# Editing a minibinder against a bacterial DUF559 protein

The target is a bacterial DUF559 domain-containing protein.

Target sequence: MRYRRIRGTTPEIEAAARRLRANLTPAEATLWEALKGKQLDGFKFRCQHPVEQFILDFYCPSYKLVVEIDGEIHRDRQEYDQARTEKLETLGYRVIRFSNDEVIHNLGDVLERIRAQLRSP

Starting binder: MSEEEKKELAAFILKLSRKYNFNEEETKRALKVAIGQEERYKNIDALLLWAYNYFDVIYEYRQKKKKQ

Modelled complex:
Amino acid sequence: MRYRRIRGTTPEIEAAARRLRANLTPAEATLWEALKGKQLDGFKFRCQHPVEQFILDFYCPSYKLVVEIDGEIHRDRQEYDQARTEKLETLGYRVIRFSNDEVIHNLGDVLERIRAQLRSP
Amino acid sequence: MSEEEKKELAAFILKLSRKYNFNEEETKRALKVAIGQEERYKNIDALLLWAYNYFDVIYEYRQKKKKQ
Repeated sequence: MRYRRIRGTTPEIEAAARRLRANLTPAEATLWEALKGKQLDGFKFRCQHPVEQFILDFYCPSYKLVVEIDGEIHRDRQEYDQARTEKLETLGYRVIRFSNDEVIHNLGDVLERIRAQLRSP
Repeated sequence: MSEEEKKELAAFILKLSRKYNFNEEETKRALKVAIGQEERYKNIDALLLWAYNYFDVIYEYRQKKKKQ
């Protein structure tokens, strides 16, 4: 059994995360350039962050905030996306989602909505 | 991804579909969604892991809804 359920991350998940970080989509790259280096109000974000058997698009540890960029909205993915979000929330994460279009064409609004999720000291 | 790797992914998804008792329509949906992930993951091991998580998280979600 090559892929069994385990606690925490595995070397395979860590390797997959490294590959994803090397191959960001245009929307992922756009948002990452705005979040990296604590640029958003001094909060640290990580990209393609492994947690359990998941790889999170962007993650802010201070608030356990997960920022996900969804591809095209397809009915074929609706149940999976709902199940993924519910699982992450059960693990204590807060999830906010944006479309590729929002990130590419309305980055300022995206950043303001992320900022609204973060707490000011 | 090679043709051999694409066949490996499809076979794995079919195996998972039987394990989790997905019907034919759900199995076709899983295959379609998995194909859409190829451009992002570009690695067979990552795609196999993604496919496993797809079925596992949906199954868990459905079981929780049945208890409600």

All structures and binding outcomes here are computed predictions, not laboratory measurements.

## Design 1: K32R

The starting binder is the first template, the best design so far on which edits are made. Its K32, in helix 2, rests against target D76 and forms a salt bridge with it. K32R is predicted to have essentially no effect on binding. Arginine keeps the salt bridge, suggesting that either positive side chain serves. The template keeps K32.

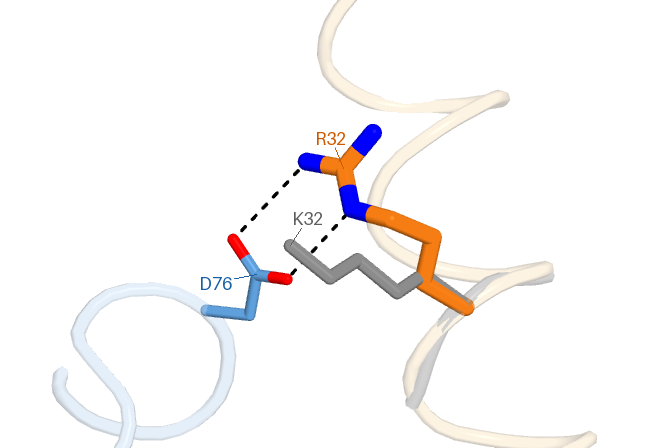
K32R beside target D76, with the old side chain gray, the new one orange and target residues blue. These views use one predicted model apiece and draw its polar contacts as dashes; a bond that most other predictions lack is treated as absent in the text.

## Design 2: F12W, E60A and Y61K

Binder F12, in helix 1, has no steady target contact. In helix 3, E60 pairs with target K87, while Y61 lies across target E79, Q82, A83 and E86 and hydrogen-bonds to Q82. The prediction is that this is probably a far worse binder. It cannot be placed reliably on the target, and the edits are dropped. Losing the broad tyrosine contact is a plausible cause, but no edit is isolated.

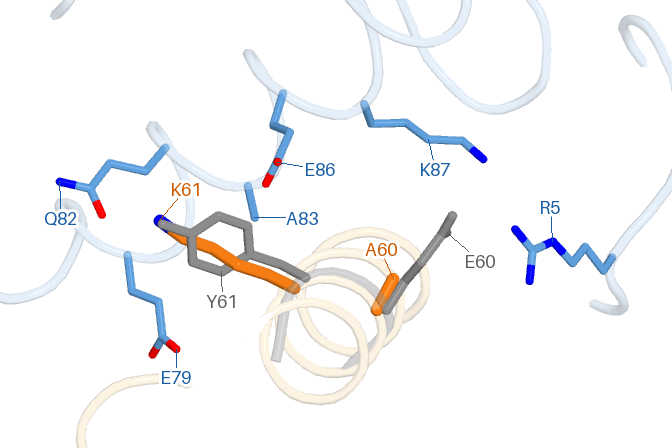
Y61K and E60A laid onto the template's pose, with target E79, Q82, A83, E86 and K87.

## Design 3: K64R

Binder K64, late in helix 3, touches target E86 and forms a salt bridge. Relative to the template, K64R seems to leave predicted complex formation unaffected. The bridge survives, although binder E60 no longer packs against target K87. Preserving the charge appears sufficient, and K64 stays.

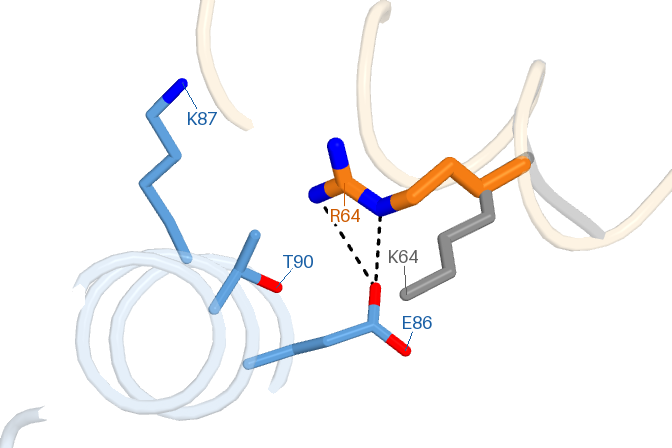
K64R with target E86, K87 and T90.

## Design 4: K6L

Binder K6 sits in helix 1, away from the target. With K6L, the modelled binder is likely tighter than the template. Leucine makes no steady contact either, but binder R40 trades its salt bridge with target D57 for contacts with target T25 and the N23 backbone. The contacts do not clearly explain the gain. K6L is carried forward.

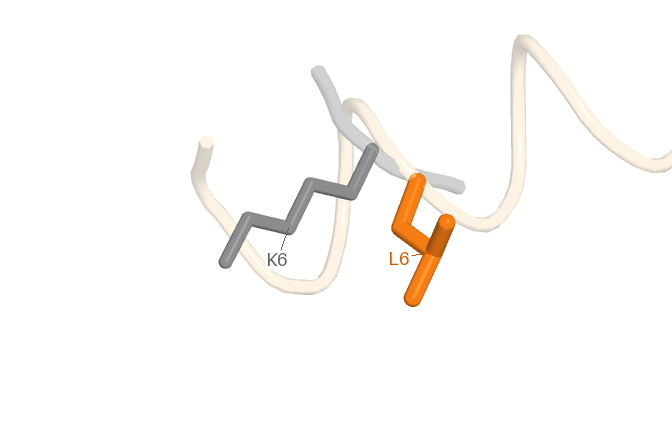
K6L, with no target residue close enough to draw.

## Design 5: E8D, R29Y and D45N

Binder R29, in helix 2, leans on target D76. Neither E8 in helix 1 nor D45 in helix 3 consistently touches the target. When these edits enter the template, predicted binding declines sharply. No dependable pose emerges, so they are discarded. Removing a positive charge beside acidic D76 may hurt, though either accompanying edit could be responsible.

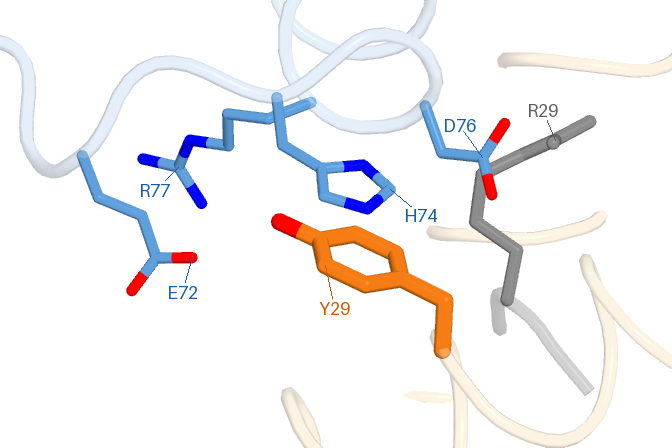
R29Y with target E72, H74, D76 and R77.

## Design 6: A46D

Binder A46, early in helix 3, only grazes target R19. A46D improves predicted binding. The aspartate sits against target A16 and forms a salt bridge with R19, probably giving that arginine a polar partner that alanine cannot supply. Binder R40 also returns from target N23 and T25 to Q48 and D57. A46D joins the template.

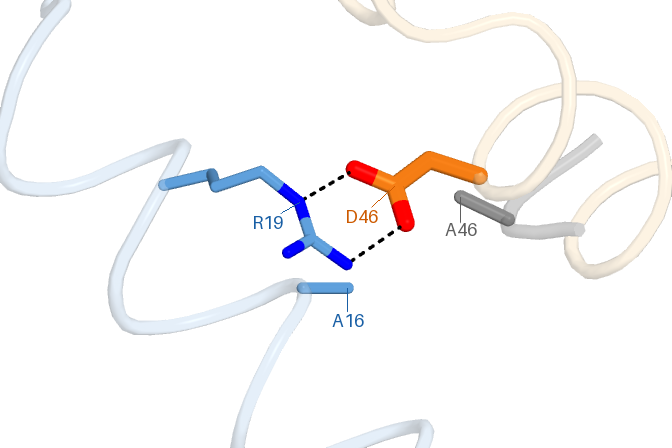
A46D with target A16 and R19.

## Design 7: Y41L

Binder Y41, in the loop between helices 2 and 3, rests on target L20. In the prediction, Y41L is probably a neutral change. Leucine keeps that contact, though binder R40 loses its hydrogen bond to target Q48. A nonpolar surface seems to suit L20 with or without a ring. Y41 is retained.

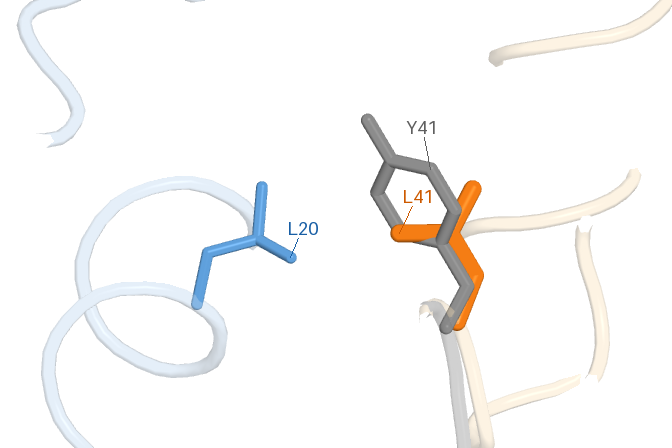
Y41L beside target L20.

## Design 8: Y54L

Binder Y54, midway along helix 3, packs against target Y80. Relative to the template, Y54L seems to strongly disfavor the modelled complex. The binder finds no reliable placement, and Y54 stays. Although hydrophobic, leucine may lack the reach and flat face needed beside the target's aromatic ring.

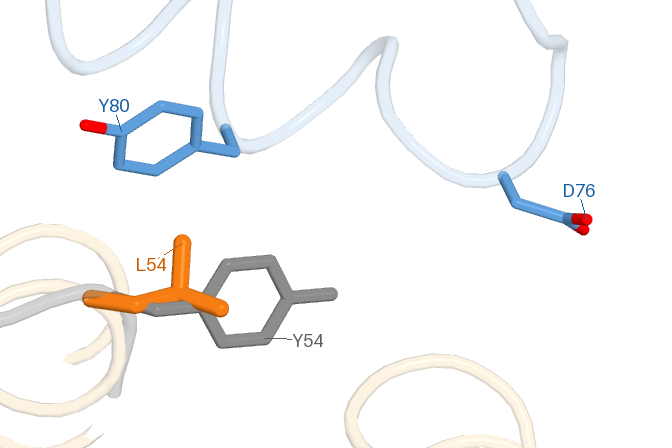
Y54L laid onto the template's pose, with target D76 and Y80.

## Design 9: N21E, V33A and D56A

Binder N21, in a loop, has no lasting target contact. V33 in helix 2 touches target D76 and R77, and D56 in helix 3 just brushes target Q53. The edited binder is predicted to be tighter than the template.

The pose shifts: A33 touches only target D76, binder D46 settles against target R19, and binder L48 and L49 reach target I6. Neither E21 nor A56 makes steady contact. Smaller side chains may let the binder settle into this extra hydrophobic packing, but no single edit can take the credit. All three are carried forward.

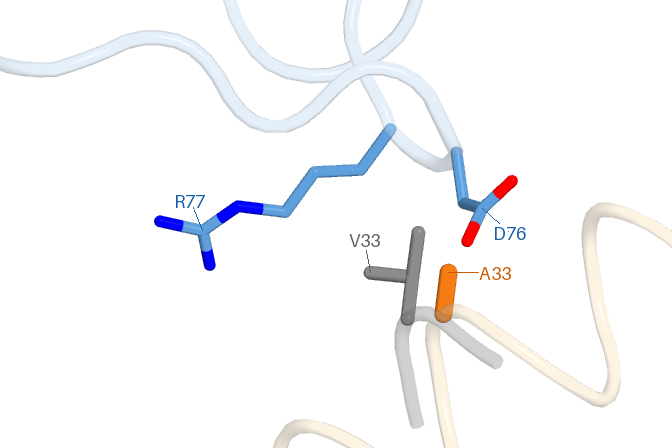
V33A with target D76 and R77.

## Design 10: K32R

In the current template, binder K32 touches target D76 without a salt bridge. When K32R is introduced here, predicted binding holds steady. Arginine restores the bridge, while binder Y52 loses a hydrogen bond to the target R7 backbone. The changes may offset each other, or both may matter little. K32 remains.

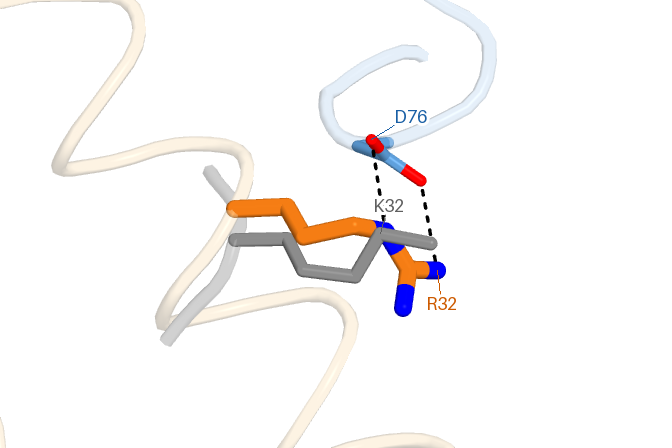
K32R beside target D76.

## Design 11: K65E

Binder K65, near the end of helix 3, has no regular partner on the target. K65E greatly weakens predicted binding. Glutamate has no partner either, but the pose moves, separating binder A33 from target D76 and binder L48 and L49 from target I6. Repulsion from nearby target E86 is one possibility, since charges act without touching. The edit is dropped.

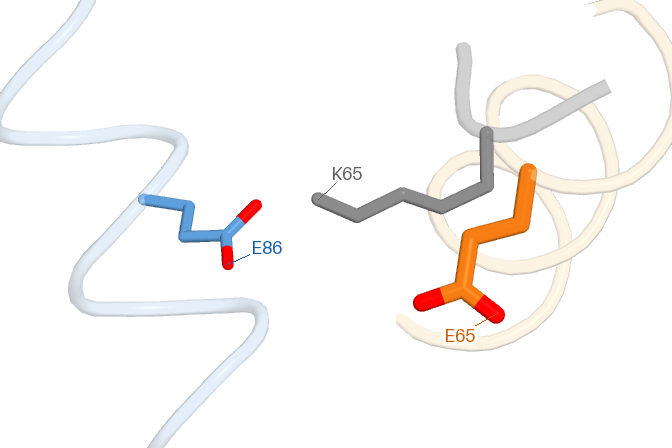
K65E with target E86.

## Design 12: F12M, D45G and K65N

Binder F12 and D45 now both touch target I6, and D45 forms a salt bridge with target R4. K65 has no steady contact. The computed result is probably a worse binder. M12 merely skims target M1, G45 and N65 hold no contacts, and packing is lost between binder L48 and L49 and target I6, and between binder D46 and target R19. A looser grip on the target's N-terminal loop may explain the decline, though the edits cannot be separated. None is kept.

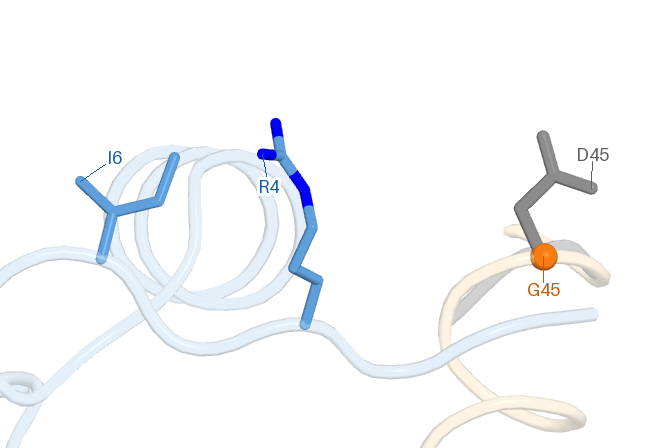
D45G with target R4 and I6.

## Design 13: I58K

Binder I58, in helix 3, lies against target E79 and Y80. Relative to the template, I58K is predicted to strongly disfavor complex formation, and no trustworthy pose results. Although lysine could in principle pair with E79, putting a charge at a nonpolar packing position probably costs more. I58 stays.

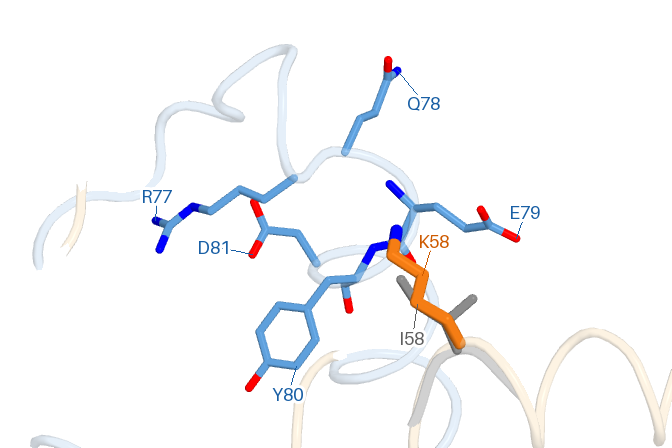
I58K laid onto the template's pose, with target R77 through D81.

## Design 14: A33P

Binder A33 touches target D76 from within helix 2. With A33P, the modelled binder is likely much looser than the template. Proline touches target D76 and R77, and binder E8, I44 and L48 gain contacts with target R4. However, binder Y52 loses its hydrogen bond to target R7, and Y54 leaves target R77. Proline lacks the backbone NH that a helix uses for hydrogen bonding, so distortion may outweigh the added contacts. A33 is retained.

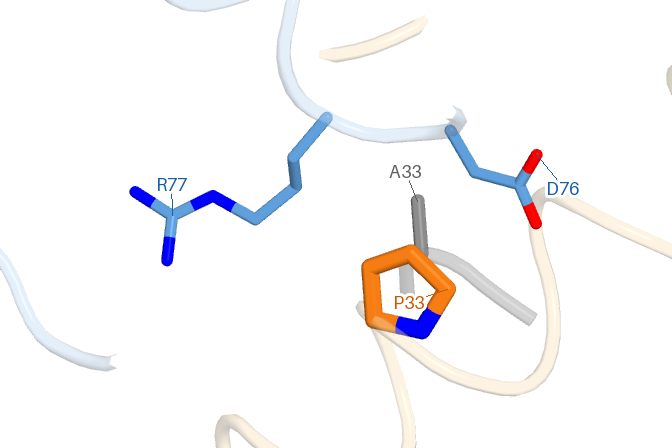
A33P with target D76 and R77.

## Design 15: R40P, V57M and R62Y

Binder R40, ending helix 2, touches target L20, hydrogen-bonds to Q48 and forms a salt bridge with D57. In helix 3, binder V57 nestles among target Q53, F54, Y80 and A83, and binder R62 pairs with target E79. When the three edits are introduced, predicted binding falls steeply, leaving no credible pose. Backbone strain, crowding around position 57 and the removal of salt bridges could each contribute. The template is unchanged.

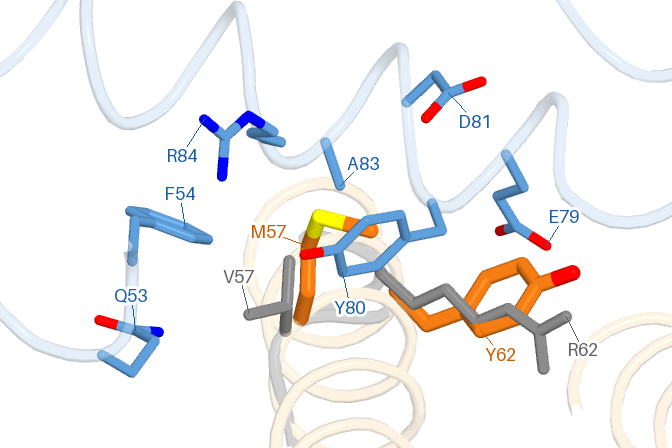
V57M and R62Y laid onto the template's pose, with target Q53, F54, E79, Y80 and A83.

## Design 16: D46S

Binder D46 contacts target A16 and forms a salt bridge with R19. D46S has no appreciable effect on predicted binding. Serine hydrogen-bonds to R19, suggesting that a polar partner is enough and a full charge is optional. The template keeps D46.

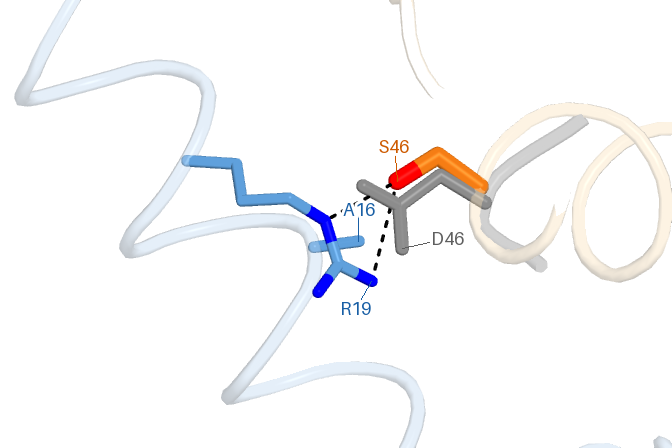
D46S with target A16 and R19.

## Design 17: S2T, Y41L and K42G

Of these three binder loop residues, only Y41 steadily touches the target, at L20. Together the edits are probably neutral for predicted binding. L41 only brushes L20, and binder N43 leaves target R19. Binder R40 exchanges target Q48 and D57 for the N23 backbone, while binder E8 gains a salt bridge with target R4. Gains and losses may balance, and the edits are not adopted.

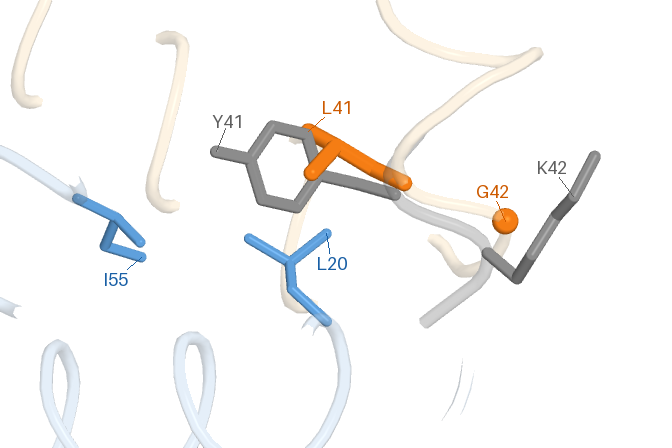
Y41L and K42G with target L20 and I55.

## Design 18: Y52L

Binder Y52, in helix 3, lies along target R7 and G8 and hydrogen-bonds to the R7 backbone. Relative to the template, Y52L seems to leave modelled complex formation unchanged. Leucine contacts target I6 and R7, so nonpolar packing may make up for the missing hydrogen bond. Y52 stays.

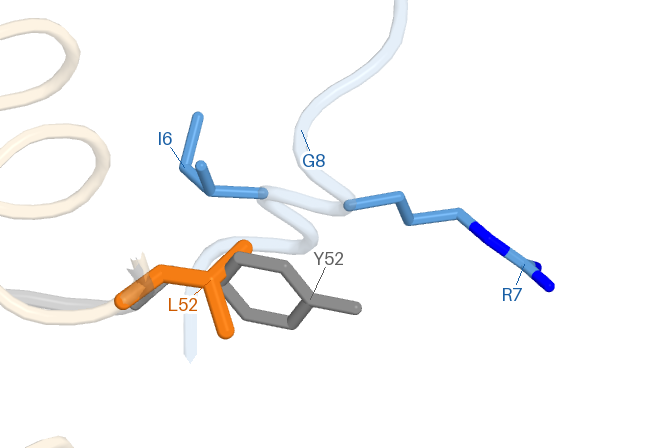
Y52L with target I6, R7 and G8.

## Design 19: R40H

Binder R40 engages target L20, Q48 and D57. With R40H, the binder is expected to be looser than the template. Histidine makes only glancing contact with target L20, T25 and E28, and binder D46, Y52 and V57 also lose interactions. Being shorter and mostly uncharged, histidine probably cannot replace arginine's polar links. R40 is kept.

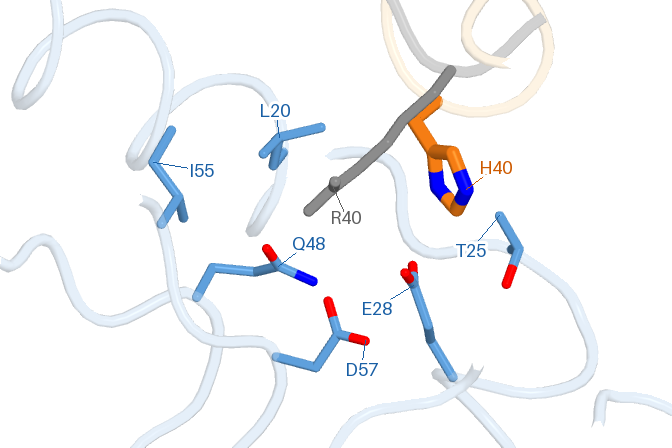
R40H with target L20, T25, E28, Q48, I55 and D57.

## The best design

Design 9 is the best overall, carrying K6L, N21E, V33A, A46D and D56A. It is predicted to bind far better than the starting binder, with a confidently modelled interface.

Final sequence: MSEEELKELAAFILKLSRKYEFNEEETKRALKAAIGQEERYKNIDDLLLWAYNYFAVIYEYRQKKKKQ

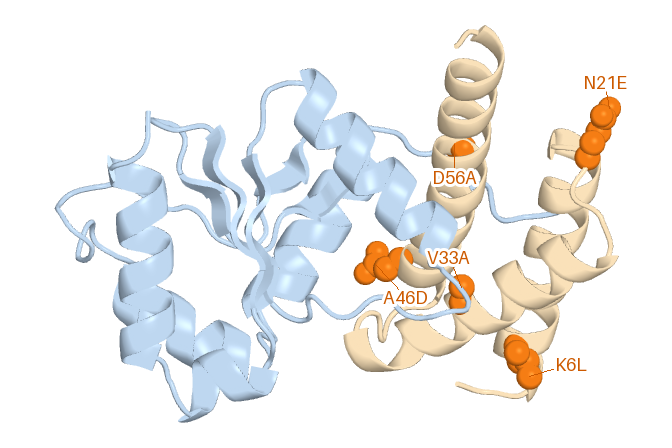
The final complex, with the target pale blue, the binder pale orange and side chains that differ from the start as orange spheres.

## What this target wants from a binder

The predictions favor a hydrophobic face on helix 3 against target Y80 and its neighbors. Single edits support aromatic Y54 and nonpolar I58 on the binder. V57 and Y61 pack broadly there too, and E60 and R62 add salt bridges, though these four are tested only in combined edits.

Elsewhere, the predictions favor a long, positive side chain at binder position 40 for target Q48 and D57, and a small polar partner at 46 for target R19. Packing of binder F12, D45, L48 and L49 around target I6 accompanies the best pose, as do alanines at binder 33 and 56. Leucine at binder position 6 helps without touching the target.

Arginine is tolerated at binder positions 32 and 64, and leucine at 41 and 52. The predictions argue against leucine at 54, lysine at 58, proline at 33, histidine at 40 and glutamate at 65, even though that last position makes no steady contact.